The target is a predicted phosphatase/phosphohexomutase from Cyanobacteriota.

Target sequence: MEAFSGKAMPAGCLFDLDGLLLDTEPLHGQAWAEAVGQFGGSASAELLLGLRGRNKFDNASGLIEALQLTVSVEQLLAVQQPLARAKVRQARAMPGAERLVQHLQAAGMPLAIATSSGRESVEIKLAPHPWLQSIAVRVHGDDPQIQQGKPAPDLFIEAARRLNVDPTLCWAFEDSQAGAIAALAAGCRVFVVPAEGLNRSDYPSAVDWLGSLNKTPLDQL

Starting minibinder: GEPFEIPDLSGIDSESERRLAGVIGSLTPEEAYRLIERLREWQRDGDRDDPAYRAFRRLHRRLAKRLRKYYREKYKDRRYDKDRYRDW

The predicted pose of the binder on its target:
Amino acid sequence: MEAFSGKAMPAGCLFDLDGLLLDTEPLHGQAWAEAVGQFGGSASAELLLGLRGRNKFDNASGLIEALQLTVSVEQLLAVQQPLARAKVRQARAMPGAERLVQHLQAAGMPLAIATSSGRESVEIKLAPHPWLQSIAVRVHGDDPQIQQGKPAPDLFIEAARRLNVDPTLCWAFEDSQAGAIAALAAGCRVFVVPAEGLNRSDYPSAVDWLGSLNKTPLDQL
Amino acid sequence: GEPFEIPDLSGIDSESERRLAGVIGSLTPEEAYRLIERLREWQRDGDRDDPAYRAFRRLHRRLAKRLRKYYREKYKDRRYDKDRYRDW
Repeated sequence: MEAFSGKAMPAGCLFDLDGLLLDTEPLHGQAWAEAVGQFGGSASAELLLGLRGRNKFDNASGLIEALQLTVSVEQLLAVQQPLARAKVRQARAMPGAERLVQHLQAAGMPLAIATSSGRESVEIKLAPHPWLQSIAVRVHGDDPQIQQGKPAPDLFIEAARRLNVDPTLCWAFEDSQAGAIAALAAGCRVFVVPAEGLNRSDYPSAVDWLGSLNKTPLDQL
Repeated sequence: GEPFEIPDLSGIDSESERRLAGVIGSLTPEEAYRLIERLREWQRDGDRDDPAYRAFRRLHRRLAKRLRKYYREKYKDRRYDKDRYRDW
């Protein structure tokens, strides 16, 4: 081919869920605050922000330790989980998320979700959102194929495998430091919509900084 | 500065590819990220049939493998307990 044909299309697009497609993190935080409150704890806003992007078991353990609660992880989760389930049904799409997913689906782009959330949680979060339910390939933090969570690359490698694509030819979308590291380690081109309170220097240099999913370079595809 | 300097990748040939491949195993994650960034600059505009583009793809795969190994080892003690998900 004598003429350069333009930029290569990705072989697939891999999406984080919480804080990237759905604005669920404040709702998770509210559920944690209410749950620890039932056991006499009071979590600061700073402590609640520190829980974002981590799995529920690490969060429960961390809160029990930080607030010196006298309950087990299981007891705290038994209170927090129903609260979180009720609250996360109300999560709104992140700005530009629905438009982006619909555009990529219409273009026939292979799509997957790669999330630290467990399968049950993902089902609840997606239920109000038909546009998310259209993403059939979903890799969850509790899937048996996943040995290590973010920042290990397992979730993104498995997502690409299920799409039958090379992860080094994929675009990945993340909001968290750990997630961006995971996706880069999988070999993806990584677009970052930054988590609350973080700036570009908080992420590896190799990420593409978006600021918003509305700025995804779709016009050039 | 930094111990590893990113070479000029315009006009990459088989000798420079072999040289870069030979040092990938010793790169820090930050050095690997910076090299990935430079490879992507060249890949962004590349013709997939160009030998240089294919060289960049091979180097990128080596870098990804290096990073995968690093992070899997660094975080090996933070594995999920899968049985706890089944109980809830």

All structures and binding effects here are computed from models of the interface, not measured.

Step 1. Is predicted binding lower or higher after the binder replacements R48V/R68V?

Result: Lower. In helix 3, R68 lies against target P153 and I157; the shorter valine meets A152 and P153 instead. Loop residue 48 only gains a faint touch on target L169. The binder shifts, and its R72 loses bonds to target Q148 and D154, a plausible cost. The start remains the running best.

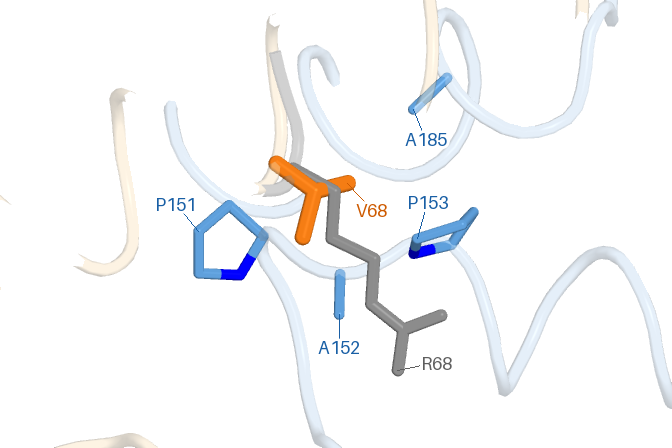
R68V near target A152 and P153, old binder overlaid on the new pose, with the old side chain gray, the new orange and target residues blue. Throughout, dashed lines are the polar contacts of just the one model drawn; the text counts only contacts that most of the models share.

Step 2. Does E37Y/Y53F/L67F make a better or a worse binder in the model?

Result: Worse. Y37 in helix 2 settles on target A206. In helix 3, F67 extends leucine's contact with target A185 to L184, while position 53 stays unengaged. Binder R72 loses its backbone hydrogen bond to target Q148, which the added packing may not repay.

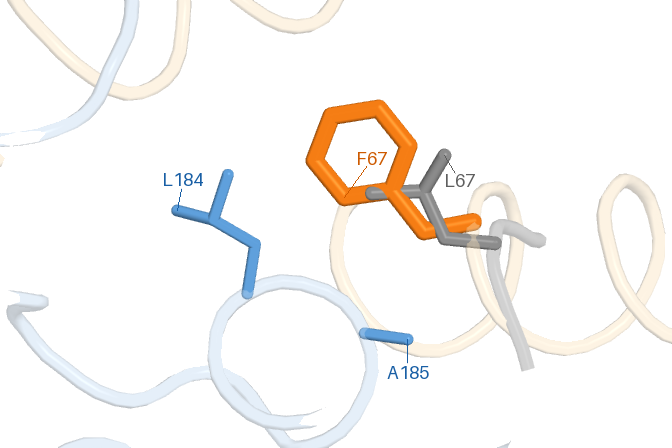
L67F beside target L184 and A185.

Step 3. How would predicted affinity compare if the running best carried K76Q/Y85R?

Result: Much lower. Both positions lie in the binder's long terminal loop, where K76 grazes target Q148 and Y85 rests on target D142. The variant cannot be placed reliably, so its contacts offer no explanation.

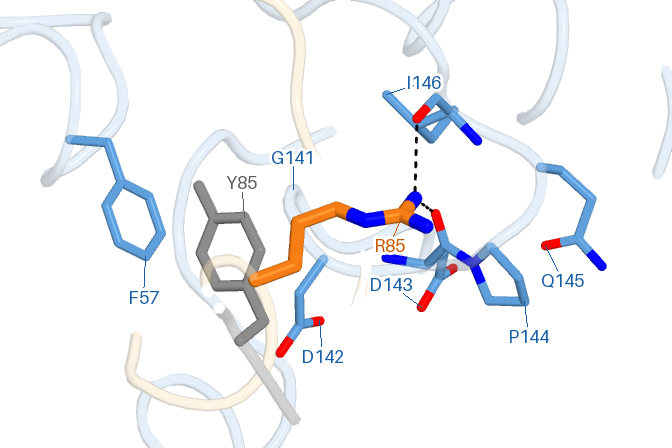
Y85R near target G141, D142 and P144.

Step 4. Is R61V/L67D/Y80F expected to strengthen the binder's hold?

Result: No, it is predicted to weaken it greatly, leaving the pose uncertain. In helix 3, valine cannot keep R61's salt bridge to target D166, and aspartate puts a charge where L67 covers nonpolar target A185. Either could be costly. Loop residue Y80 starts out only skimming target N55 and Q147 to G149.

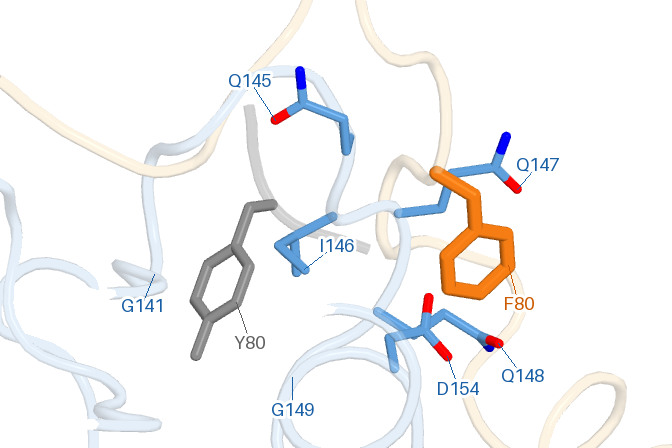
Y80F near target Q147, Q148 and G149, overlaid on the earlier pose.

Step 5. Is the prediction for R44E/R84Y better, worse or a tie?

Result: A tie. Loop residue R44 hardly reaches target K7, whereas E44 forms a salt bridge with target R189 and a backbone hydrogen bond with A8. In the terminal loop, Y84 keeps target F57 and adds N55. These extra contacts bring no clear gain, and neither replacement is kept.

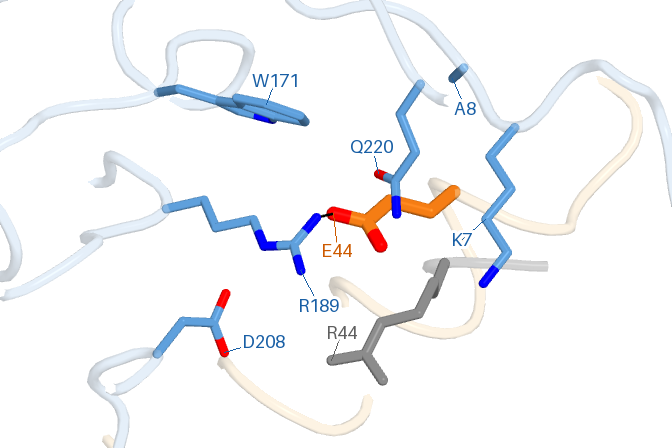
R44E near target K7, A8 and R189.

Step 6. What is E37L/L67Y predicted to do to target engagement?

Result: Probably much weaker engagement, with no dependable pose. The binder gives up E37's light contact with target S205 and A206, and L67's packing on A185. Tyrosine may be too bulky or polar for that spot, though its effect is not isolated.

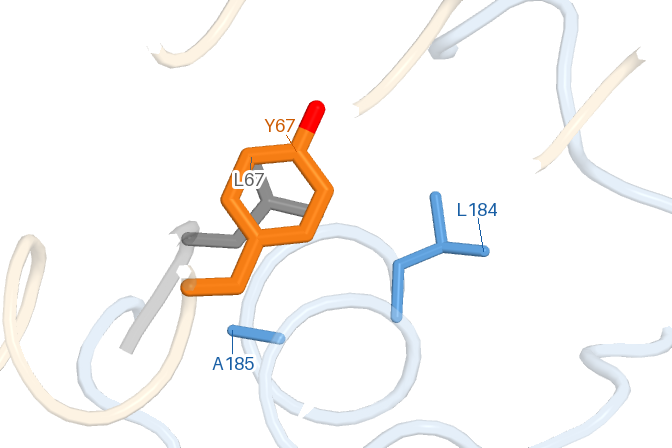
L67Y beside target L184 and A185.

Step 7. Is modelled binding lower or higher after L67A/K76F?

Result: Far lower, again without a settled pose. Alanine shortens the side chain covering target A185, and phenylalanine replaces a lysine near polar target Q148. With smaller, larger and charged substitutes all in losing variants, leucine seems a good fit at 67, although each had companions.

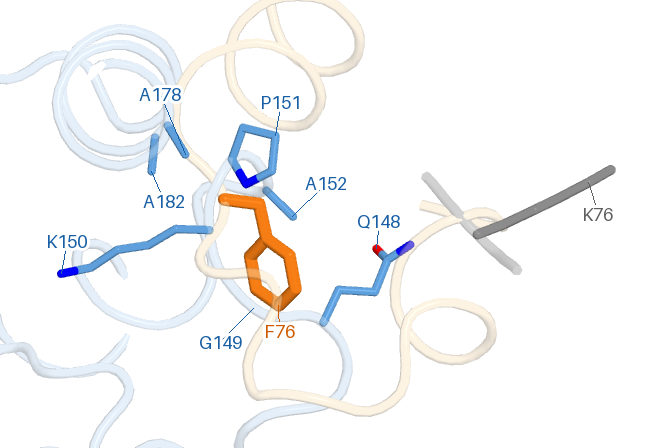
K76F near target Q148 and P151, overlaid on the earlier pose.

Step 8. Should E37V/K76D/Y85R give a better or a worse binder?

Result: Worse, by prediction. V37 contacts target A206, but D76 leaves Q148, and R85 trades tyrosine's packing on D142 for glancing contacts with S116, S117 and G141. The pose moves, and binder R72 loses its bonds to target Q148 and D154. Both Y85R variants lose, suggesting the ring matters, though both also replace K76.

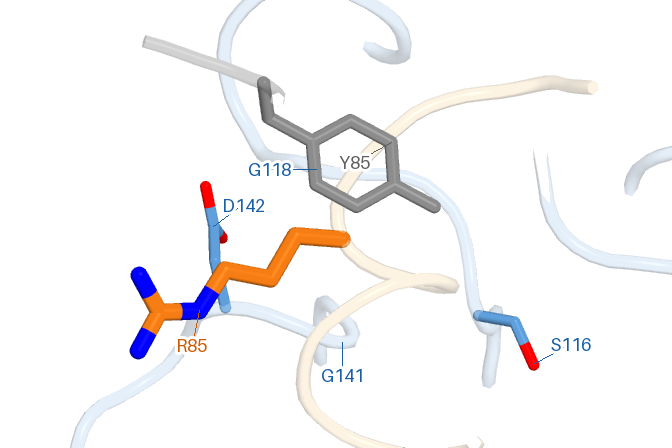
Y85R near target S116, G141 and D142, old binder overlaid on the new pose.

Step 9. Imagine the running best with Y33F/H60L. How would its affinity compare?

Result: Much higher predicted affinity. In helix 2, Y33 contacts target L184, P204 and A206; F33 contacts I181, L184 and P204, a nonpolar patch that may prefer a ring without a hydroxyl. In helix 3, L60 gives up histidine's contact with target T168 and hydrogen bond to G187. Binder I36, E37 and Y71 gain packing on target A206, S205 and P151, respectively. The pair shares the credit, and this becomes the running best.

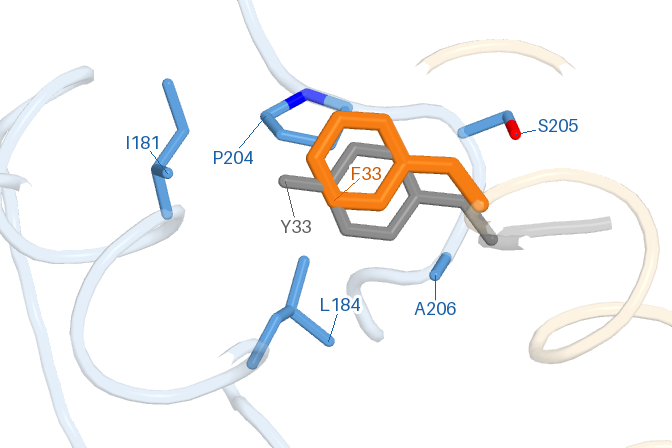
Y33F among target I181, L184 and P204.

Step 10. Does R40L/R72H tighten the binder's modelled grip?

Result: No, predicted binding weakens. In helix 2, R40 hydrogen-bonds to the target's G187 backbone and lies along R189; leucine only brushes C188 and R189. Just past helix 3, H72 keeps target Q148 but turns the D154 salt bridge into a hydrogen bond. Arginine's reach and charge may matter at either position.

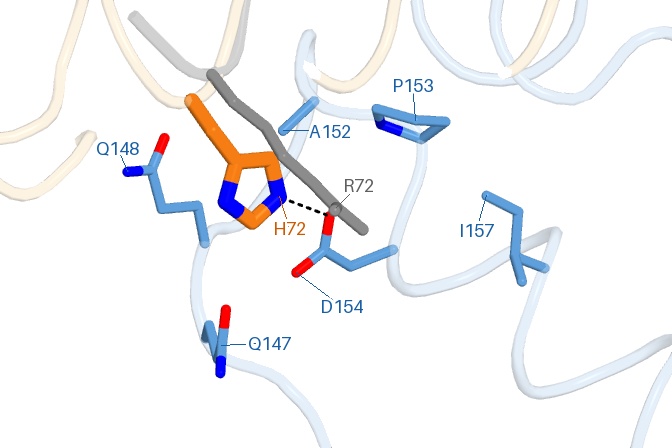
R72H near target Q147, Q148 and D154.

Step 11. Better, worse or tie: where does the prediction place E37R/R44D/E73K?

Result: Better. R37 hydrogen-bonds to the backbone of target S205 and V207, despite the like charge of nearby R200. D44 gives up arginine's salt bridge to target D208 but turns likely repulsion from R189 into a salt bridge. Loop position 73, previously unengaged, gains a backbone hydrogen bond to target Q148. No replacement can claim the gain alone; all join the running best.

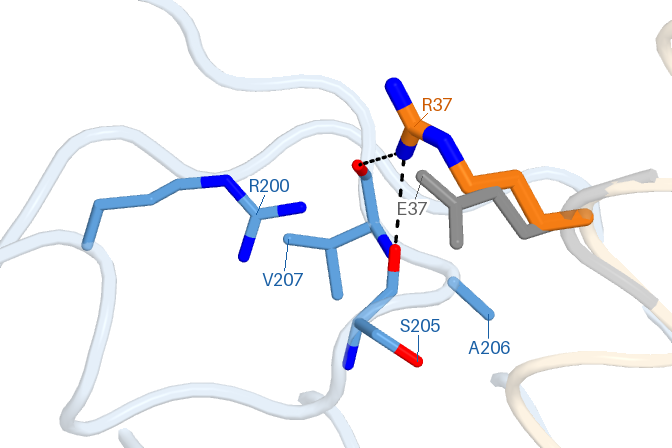
E37R near target R200, S205 and V207.

Step 12. What consequence is expected from G46L/R72Y?

Result: Probably no change in engagement. Loop residue L46 just reaches target K7. Y72 loses arginine's hydrogen bond to target Q147 and salt bridge to D154, but spreads over Q148, A152 and P153 and hydrogen-bonds to D154, perhaps compensating. The running best stands.

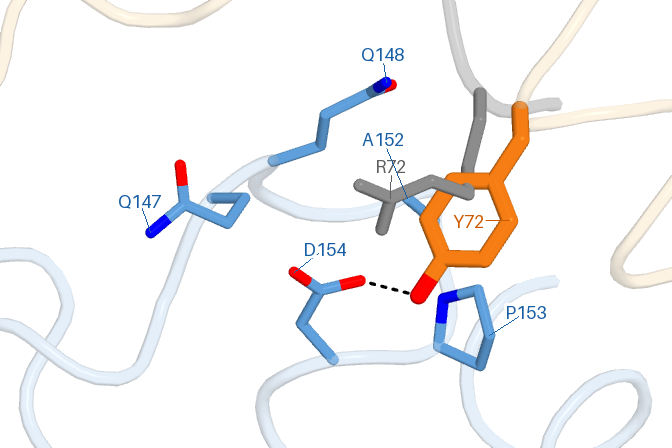
R72Y near target Q148, P153 and D154.

Step 13. Does R72Y/R78E lower or raise computed binding?

Result: It lowers it. Here Y72 retains only target Q148, with nothing replacing arginine's bonds to Q147 and D154. Loop residue E78 loses a faint contact with target Q147. Tyrosine's compensation thus appears to depend on context.

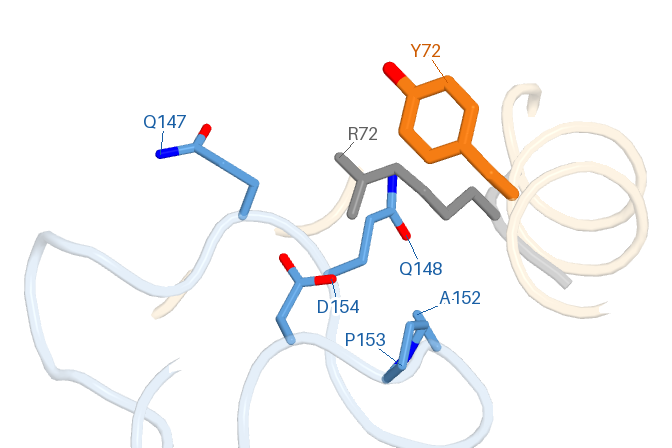
R72Y near target Q147, Q148 and D154.

Step 14. Would L60N/R72Y/R84Y be a better or a worse binder?

Result: Worse, in the model. Y72 packs and hydrogen-bonds as in step 12, and Y84 firms up contact with target N55 and F57. N60 loses leucine's slight contact with target T168 and G187. Since Y72 and Y84 have each appeared in a tie, the polar N60 is a suspect, but the contacts explain little.

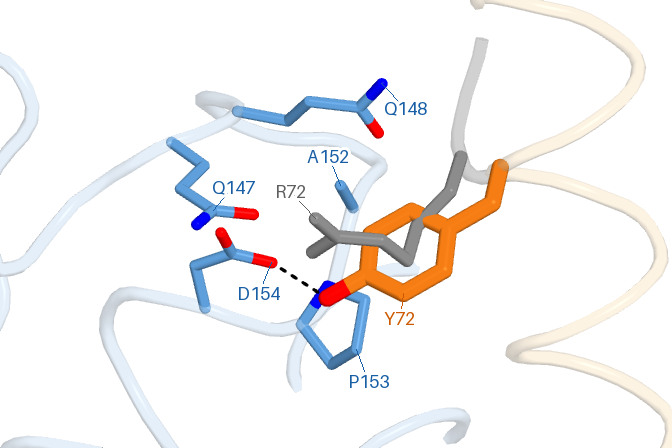
R72Y near target A152, P153 and D154.

Step 15. Suppose the running best carries F33Y/D87N. How does affinity compare?

Result: Lower predicted affinity. Y33 meets the same target residues as F33 now does, L184, P204 and A206. Near the binder's end, N87 loses aspartate's contact with positively charged target K56. Binder Y71 and Y85 also lose target P151 and G141, respectively. This fits a preference for F33, though the lost charge could equally contribute.

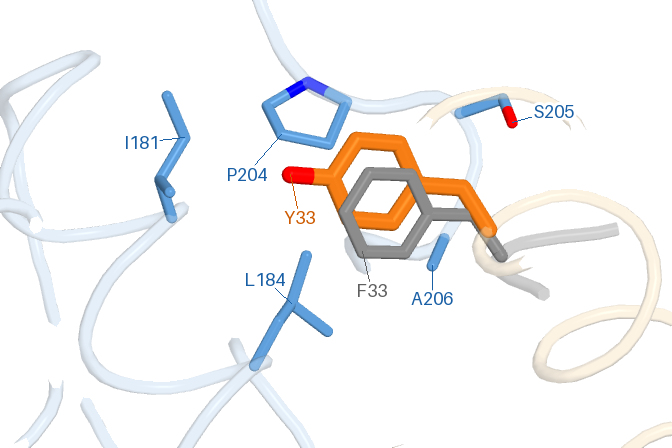
F33Y beside target L184, P204 and A206.

Step 16. Does R34T/Y53A strengthen the predicted hold?

Result: No, the modelled hold weakens. In helix 2, T34 grazes target S205 as arginine does, while A53 loses tyrosine's light touch on target L169. The damage may be indirect: binder D44 loses its salt bridge to target R189, and binder R57 its bonds to target D166 and T168.

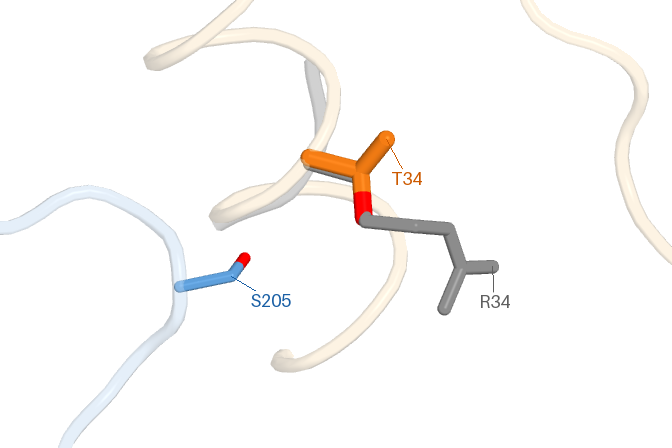
R34T beside target S205.

Step 17. Is R37K/D83A predicted to be better, worse or a tie?

Result: A tie. K37 only skims target S205 and A206, losing arginine's hydrogen bonds, and loop residue A83 leaves target F57. Those contacts appear dispensable here, and the running best is unchanged.

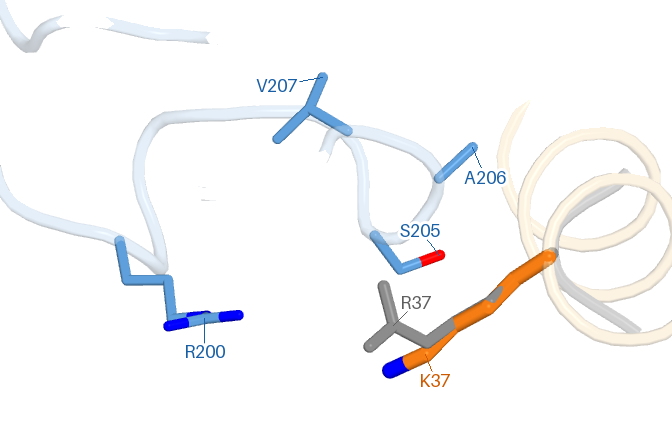
R37K near target R200, S205 and A206.

The best design comes from step 11 and carries Y33F/E37R/R44D/H60L/E73K. It is predicted to bind far better than the start, with a confidently modelled interface.

Final sequence: GEPFEIPDLSGIDSESERRLAGVIGSLTPEEAFRLIRRLREWQDDGDRDDPAYRAFRRLLRRLAKRLRKYYRKKYKDRRYDKDRYRDW

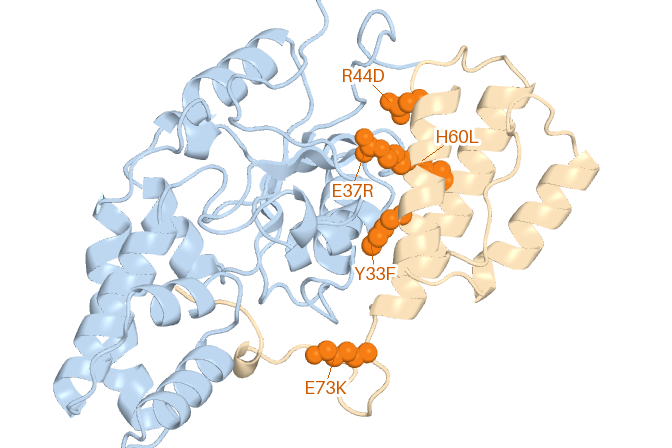
The final complex, target pale blue and binder pale orange, with side chains that differ from the start as orange spheres.

The predictions favor nonpolar binder side chains over the target's I181, L184, A185, P204 and A206: phenylalanine at 33 and leucine at 67, supported by I36 and Y71. Leucine is also favored at 60, despite little direct contact.

Around that patch, they favor complementary charges and hydrogen bonds: binder D44 facing target R189, R40 reaching the G187 backbone, R57 and R61 facing D166, and R72 facing D154. Arginine or lysine suits 37, and K73 comes with a backbone bond to target Q148. In the terminal loop, they favor keeping Y85 on target D142 and D87 by K56.

They disfavor replacing L67, shortening R40 or R68, putting arginine at 85 or hydrophobic residues at 37, and disturbing R72's bonds without compensation. Since every step combines replacements, these preferences are inferences about individual positions.